# Side-chain swaps in an antibody Fv against Extensin

The target was Extensin from the Rhizobium/Agrobacterium group.

Target sequence: MKRLLRLLVIMAITGAVIFGWRWYTYVTNTETPYQEVGIDINSRMPGPLNRWGCDRLHATFANMLPPYGCQSVTDARQWR

Starting Fv, numbered sequentially along each chain: VH: QVQLQQPGAELVKPGASVKLSCKASGYTFTKHYMHWVKQRPGHGLEWIGEIFPRSGLTNYNEKIQKKATLTADKSSSTAFMQLSSLTSEDSAVYYCARVYRPYGMDVWGAGTTVTVSS VL: DILLTQSPAILSVSPGERVSFSCRASQSVLQNLHWYQQRTNGSPRLLIKYISTLVSGIPSRFSGSGSGTDFTLSINSVESEDIANYYCQQDLKLPVTFGSGTKLEIK

Predicted complex (target, then binder):
Amino acid sequence: MKRLLRLLVIMAITGAVIFGWRWYTYVTNTETPYQEVGIDINSRMPGPLNRWGCDRLHATFANMLPPYGCQSVTDARQWR
Amino acid sequence: QVQLQQPGAELVKPGASVKLSCKASGYTFTKHYMHWVKQRPGHGLEWIGEIFPRSGLTNYNEKIQKKATLTADKSSSTAFMQLSSLTSEDSAVYYCARVYRPYGMDVWGAGTTVTVSS
Amino acid sequence: DILLTQSPAILSVSPGERVSFSCRASQSVLQNLHWYQQRTNGSPRLLIKYISTLVSGIPSRFSGSGSGTDFTLSINSVESEDIANYYCQQDLKLPVTFGSGTKLEIK
Repeated sequence: MKRLLRLLVIMAITGAVIFGWRWYTYVTNTETPYQEVGIDINSRMPGPLNRWGCDRLHATFANMLPPYGCQSVTDARQWR
Repeated sequence: QVQLQQPGAELVKPGASVKLSCKASGYTFTKHYMHWVKQRPGHGLEWIGEIFPRSGLTNYNEKIQKKATLTADKSSSTAFMQLSSLTSEDSAVYYCARVYRPYGMDVWGAGTTVTVSS
Repeated sequence: DILLTQSPAILSVSPGERVSFSCRASQSVLQNLHWYQQRTNGSPRLLIKYISTLVSGIPSRFSGSGSGTDFTLSINSVESEDIANYYCQQDLKLPVTFGSGTKLEIK
């Protein structure tokens, strides 16, 4: 019982680290704001993390259109 | 399954108006631009304009004679394009197309063939 | 307006040959360059988005490359179902514009 619980906790922590790392590498990347996995992760982040991620992407890609998850609610061509 | 349903054909007289519909299903209609594209027989694709259904914000191709008015009905998930003062130059297939994350027109309607004749 | 110039207007090839379609933009479109296929009497179909990203469900024989103002769509081994018109399109700046198109024919 305790060994299975430890394994489940380790797997959950490992998963969170992997997704957190993929999110961080996406929002800080300098290649493109249009990476499908990164978009999926960032668009589902809680408000403060999503905002920080979108601000980083906007700063890096100022002359590009916003990806999904960073669009204004009134105009999808504008950053939020 | 994402679909855009358009009527197959419309026959109209010169000087009249027509309102073309594009019913969206399978996705959140209000969160994505809907585009309209014209194709005359034997010609390429010509962008007419776009609408953001949530806000009603529209952008039109100002380089061609503005004949189109784009609207959207959020409750029925349907986009509309009204073409007015029709002439033979307006005889074409009119497509609606959705842009989804990321950009690119990834889903197209089957198109409505508009024929303007007396 | 960003003008997209496609050349040649017609490509005539034998089955199994490699073919390339050219698209040139009058100014940089960054990564906002997409490719469409339109078969006779059909609606356009998105093949490639963001220059080189193959859309899900599109055969791997299609590929895209290029940057800035020069872009290429390639089919590494043409099949008979590839007979169609091919269009490039930019959506970086309004108005959205399409290329003039290239028709693929089989000899």

All structures and outcomes here were predicted by computation, and none was checked by experiment.

## Trial 1

VH Y33S and VH S55D were tried together. VH Tyr33 had hydrogen-bonded to target Asp75 and rested against Ala76 and Arg77, while VH Ser55 had bonded to the backbone of target Thr74. The mutant was classified as strongly affinity-reducing in the prediction. No reliable pose emerged. Losing the ring and placing an acid near target Asp75 may both have hurt.

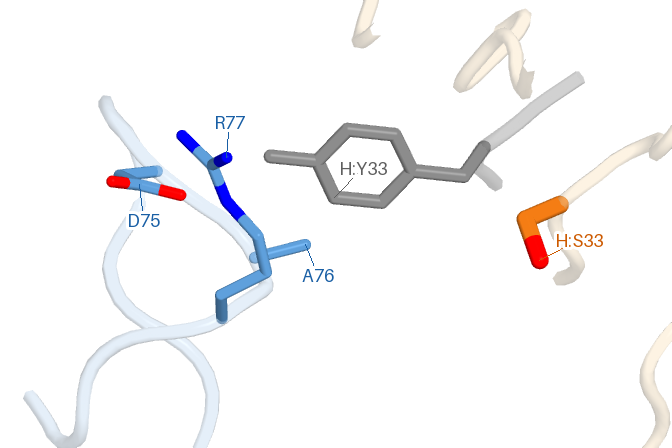
VH Y33S beside target Asp75, Ala76 and Arg77, with the old side chain gray, the new one orange and target residues blue. Here and below, any dashes link polar atoms that lie close in one sampled model; only those that persist from model to model count as bonds in the text.

## Trial 2

VH E50L replaced the salt-bridge partner of target Arg77, and VH R54G removed a side chain lying against target Val73. With both in place, the binder was predicted to fall far short of the incumbent, still the starting design. Neither new residue held a steady contact, and VH Phe52 lost target Thr74 and Ala76. The missing charge pair probably contributed.

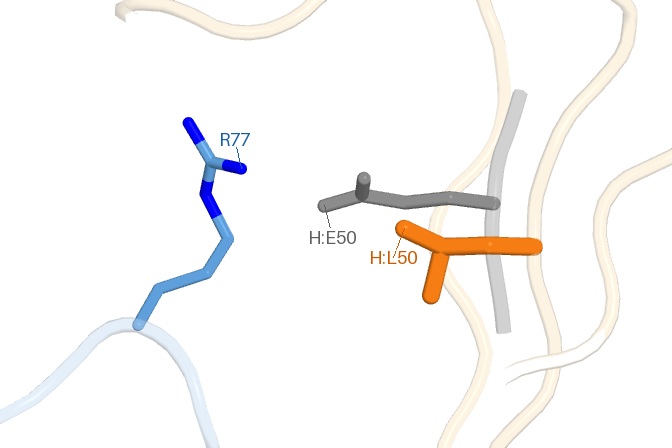
VH E50L beside target Arg77.

## Trial 3

VH F52N and VH R54Y changed a ring covering target Thr74, Asp75 and Ala76 and an arginine touching target Val73. Predicted binding after these swaps was reduced. VH Tyr54 kept the Val73 contact and VH Asn52 bonded to that residue's backbone, but VH Tyr33 and Ser55 lost their hydrogen bonds. The phenylalanine may have kept its neighbours seated.

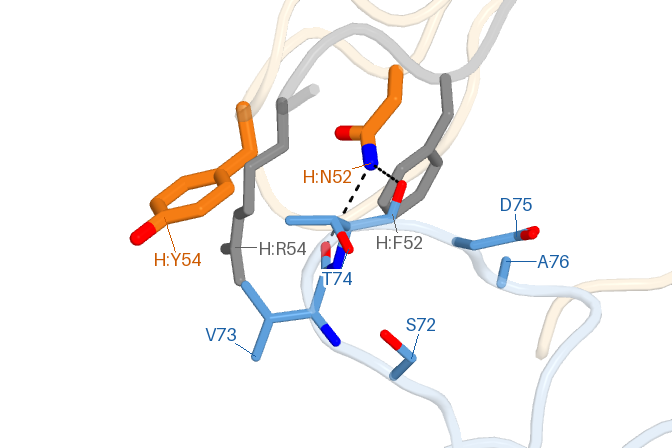
VH F52N and R54Y beside target Ser72 through Ala76.

## Trial 4

VH L57F altered a contact with target Asp75, and VL Y50F one with target Tyr34. The mutant's computed classification was affinity-reducing. Both new rings kept those partners, and VH Phe57 also reached target Thr74. However, VH Phe52 lost Thr74 and VH Tyr33 lost its bond to Asp75, suggesting that the added bulk displaced existing contacts.

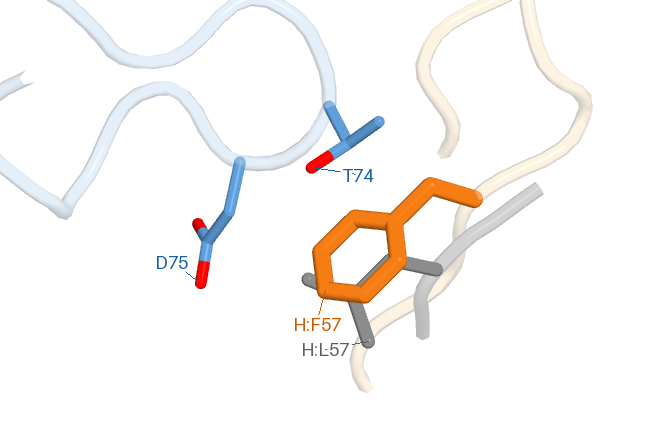
VH L57F beside target Thr74 and Asp75.

## Trial 5

VH Y103R was paired with VL Y50F. Both tyrosines had touched target Tyr34, and VH Tyr103 had also met target Leu65 and Pro66, bonding to the latter's backbone. With these swaps, the modelled binder greatly underperformed the incumbent. Its placement was too uncertain for contacts to explain why.

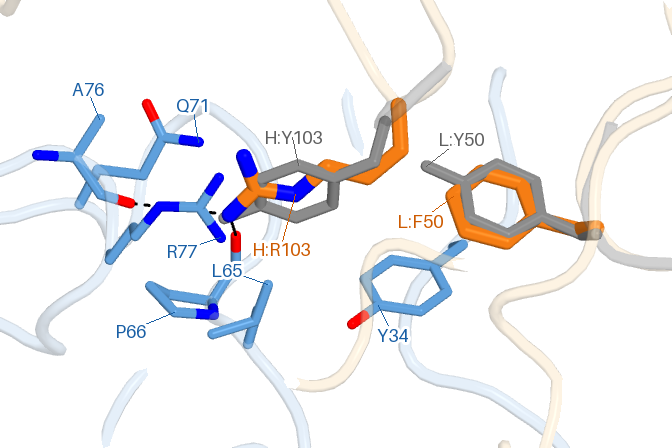
VH Y103R and VL Y50F among target Tyr34, Leu65, Pro66 and Arg77.

## Trial 6

The swaps were VH R101N and VL L92N. VH Arg101 had formed a salt bridge with target Asp40 and leaned on Tyr68, while lying near target Arg44. VL Leu92 had grazed target Asn63 and Leu65. Predicted binding after the pair improved, and this became the incumbent.

VH Asn101 kept the Tyr68 contact, VL Asn92 brushed Leu65, and VH Tyr103 let go of target Pro66. Relief of repulsion between the arginines may have outweighed the lost salt bridge, though neither swap was tested alone.

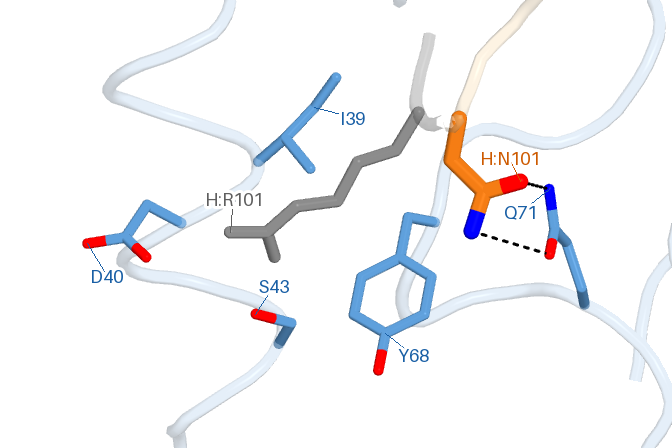
VH R101N near target Asp40, Tyr68 and Gln71.

## Trial 7

VH Y33K and VH F52Y changed the two rings lining target Thr74 through Arg77. The prediction classed this mutant as strongly affinity-reducing. It yielded no dependable pose. As in trial 1, removal of VH Tyr33 was a plausible cause, but the added hydroxyl at VH 52 could also have mattered.

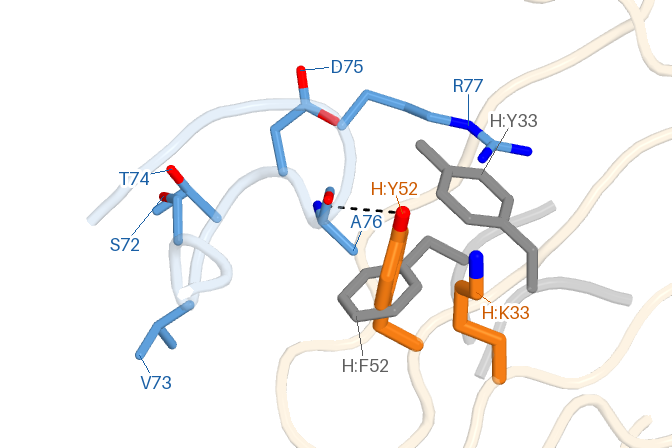
VH Y33K and F52Y beside target Ser72 through Arg77.

## Trial 8

VH Y103D, VL Y50H and VL N92D came together. In the incumbent, VH Tyr103 touched target Leu65 and bonded to the Ala76 backbone, VL Tyr50 lay against target Tyr34, and VL Asn92 skimmed Leu65. With all three in place, the binder was predicted to outperform the incumbent and replaced it.

VH Asp103 had no stable contact, VL His50 stayed on Tyr34, and VL Asp92 grazed target Asn63. These contacts did not explain the gain. Extra negative charge might have suited the surroundings of target Arg77, which would also fit the arginine result in trial 5.

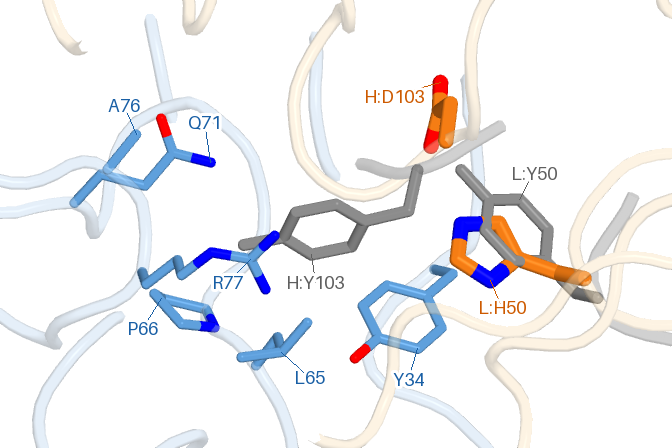
VH Y103D and VL Y50H among target Tyr34, Leu65, Ala76 and Arg77.

## Trial 9

VL Q31D was combined with VL L94Q. VL Gln31 had hydrogen-bonded to target Thr32 and the Glu31 backbone while also touching Tyr34 and Met64. VL Leu94 had flanked target Arg77. Computed binding after these swaps was sharply reduced, and no trustworthy pose remained. Aspartate is shorter than glutamine and lacks its donor group, so it probably could not sustain the same bonds.

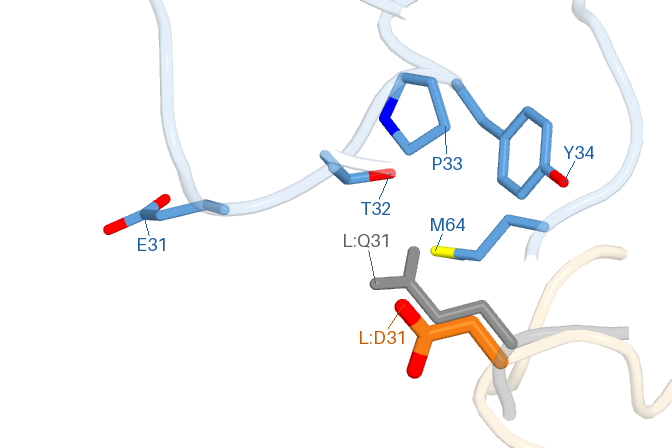
VL Q31D, overlaid on the earlier design's pose, near target Glu31, Thr32, Tyr34 and Met64.

## Trial 10

VH P102G removed a ring resting on target Tyr34 and Leu65, and VL D92N neutralized a residue in faint contact with target Asn63. The mutant was classified as affinity-reducing in the model. VL Asn92 kept that faint contact, while VH Gly102 only brushed target Pro66 and Gln71. VH Tyr100 lost target Tyr68 and VH Asn101 changed partners, suggesting that a more flexible loop had shifted.

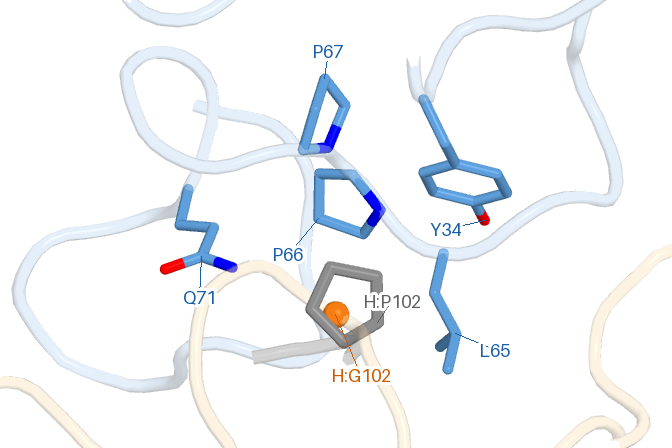
VH P102G near target Tyr34, Leu65, Pro66 and Gln71.

## Trial 11

The swaps were VH F52L, VH Y100R and VL L94I. The old residues had touched target Thr74 through Ala76, Tyr68 and Arg77, respectively. With these in place, the binder was expected to trail the incumbent by a wide margin.

VH Arg100 kept Tyr68 and gained a salt bridge to target Asp40, and VL Ile94 stayed on Arg77. VH Leu52 made only glancing contacts, and VH Tyr33 lost Arg77. The new charge pair apparently could not make up for poorer aromatic packing.

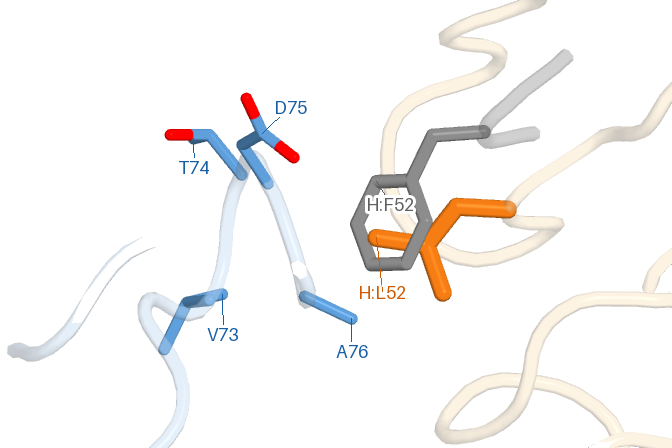
VH F52L beside target Val73 through Ala76.

## Trial 12

VH E50Y and VL V96W changed two neighbours of target Arg77, its salt-bridging glutamate and a valine just within reach. Predicted binding after the swaps was greatly reduced. The complex had no convincing pose. Two large rings may have crowded the arginine while leaving it without its acidic partner.

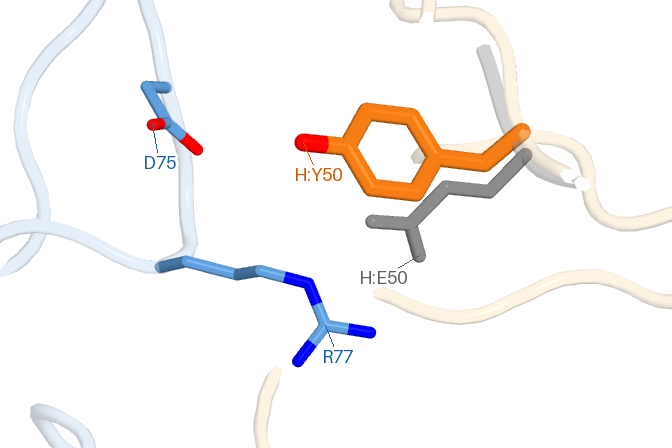
VH E50Y, overlaid on the earlier design's pose, near target Asp75 and Arg77.

## Trial 13

VH F52Y, VH P102L and VL L94N altered packing against target Thr74 through Ala76, Tyr34 and Leu65, and Arg77, respectively. The mutant's predicted classification was strongly affinity-reducing. Without a reliable pose, the loss could not be traced to any one of the three patches.

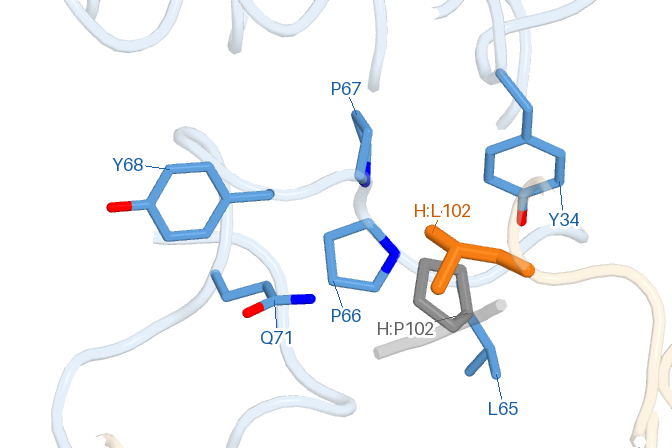
VH P102L near target Tyr34, Leu65 through Tyr68, and Gln71.

## Trial 14

VH F52W accompanied VL L30D and VL N32R. VH Phe52 had covered target Thr74 through Ala76, VL Leu30 had met target Asn63 and Met64, and VL Asn32 had skimmed target Tyr34 and Leu65. With these swaps, the binder fell far below the incumbent in predicted affinity. Its position was unresolved, leaving excess bulk or charge beside nonpolar residues as possible causes.

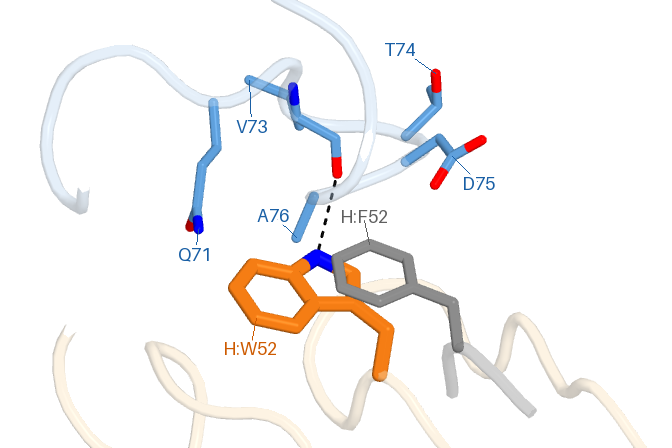
VH F52W beside target Gln71 and Val73 through Ala76.

## Trial 15

VL N32S shortened a residue grazing target Tyr34 and Leu65, and VL D91N neutralized one whose backbone bonded to target Arg77. Modelled binding after the pair improved, making it the incumbent. Both positions kept their contacts, which therefore did not explain the gain. The bond to Arg77 presumably survived because it did not depend on the acidic side chain.

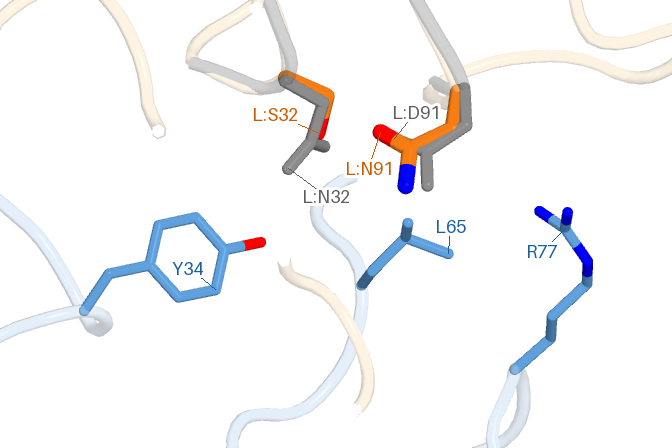
VL D91N and N32S near target Tyr34, Leu65 and Arg77.

## Trial 16

VH H35D and VH S55R replaced a histidine lightly touching target Arg77 and a serine bonded to the target Thr74 backbone. The computation classed the mutant as affinity-reducing. VH Asp35 found no steady partner, and VH Arg55 touched Thr74 without the hydrogen bond. VH Asp103 also ended up near target Glu36, so repulsion may have added to the cost.

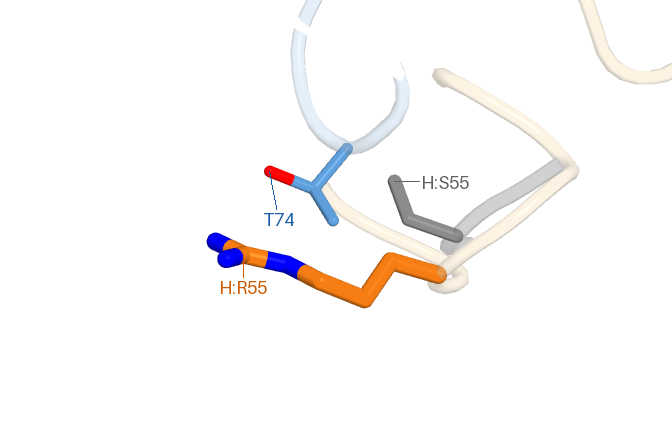
VH S55R beside target Thr74.

## The final design and the target's preferences

The best design came from trial 15 and was predicted to bind far better than the start. It carried VH R101N and Y103D with VL N32S, Y50H, D91N and L92D.

Final sequence: VH: QVQLQQPGAELVKPGASVKLSCKASGYTFTKHYMHWVKQRPGHGLEWIGEIFPRSGLTNYNEKIQKKATLTADKSSSTAFMQLSSLTSEDSAVYYCARVYNPDGMDVWGAGTTVTVSS VL: DILLTQSPAILSVSPGERVSFSCRASQSVLQSLHWYQQRTNGSPRLLIKHISTLVSGIPSRFSGSGSGTDFTLSINSVESEDIANYYCQQNDKLPVTFGSGTKLEIK

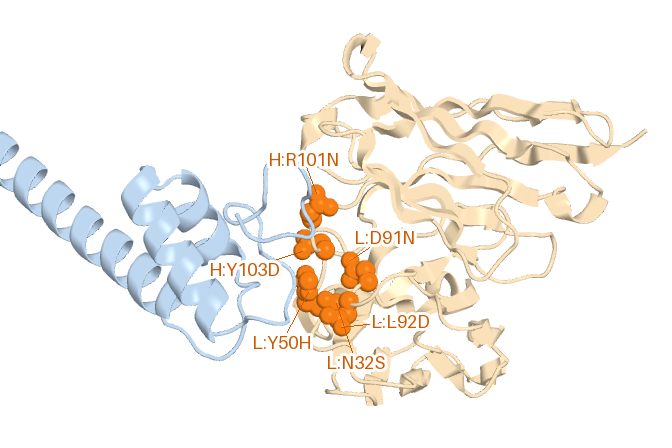
The final complex, with the target pale blue, the binder pale orange and side chains that differ from the start as orange spheres.

The predictions favored preserving the residues facing target Val73 through Arg77. That meant tyrosine at VH 33, phenylalanine at VH 52, a small hydrogen-bonding residue at VH 55, and an acid at VH 50 to pair with Arg77. VH Arg54, VH Leu57 and VL Leu94 added packing. Every trial that changed this group lost ground, although swaps were never tested singly.

Elsewhere in the confidently modelled interface, VL Gln31 hydrogen-bonded to target Glu31 and Thr32, VL Lys49 paired with target Glu36, and VL Leu30 lay on target Asn63 and Met64. Rings at VL His50 and VH Pro102 met target Tyr34, while VH His32 and Tyr100 met target Tyr68.

The predicted gains came from combinations around these anchors: neutral asparagine at VH 101 and VL 91, aspartate at VH 103 and VL 92, serine at VL 32 and histidine at VL 50. The predictions disfavored combinations that removed anchoring rings, added bulk around target Arg77, or introduced arginine or lysine, even when a new salt bridge formed.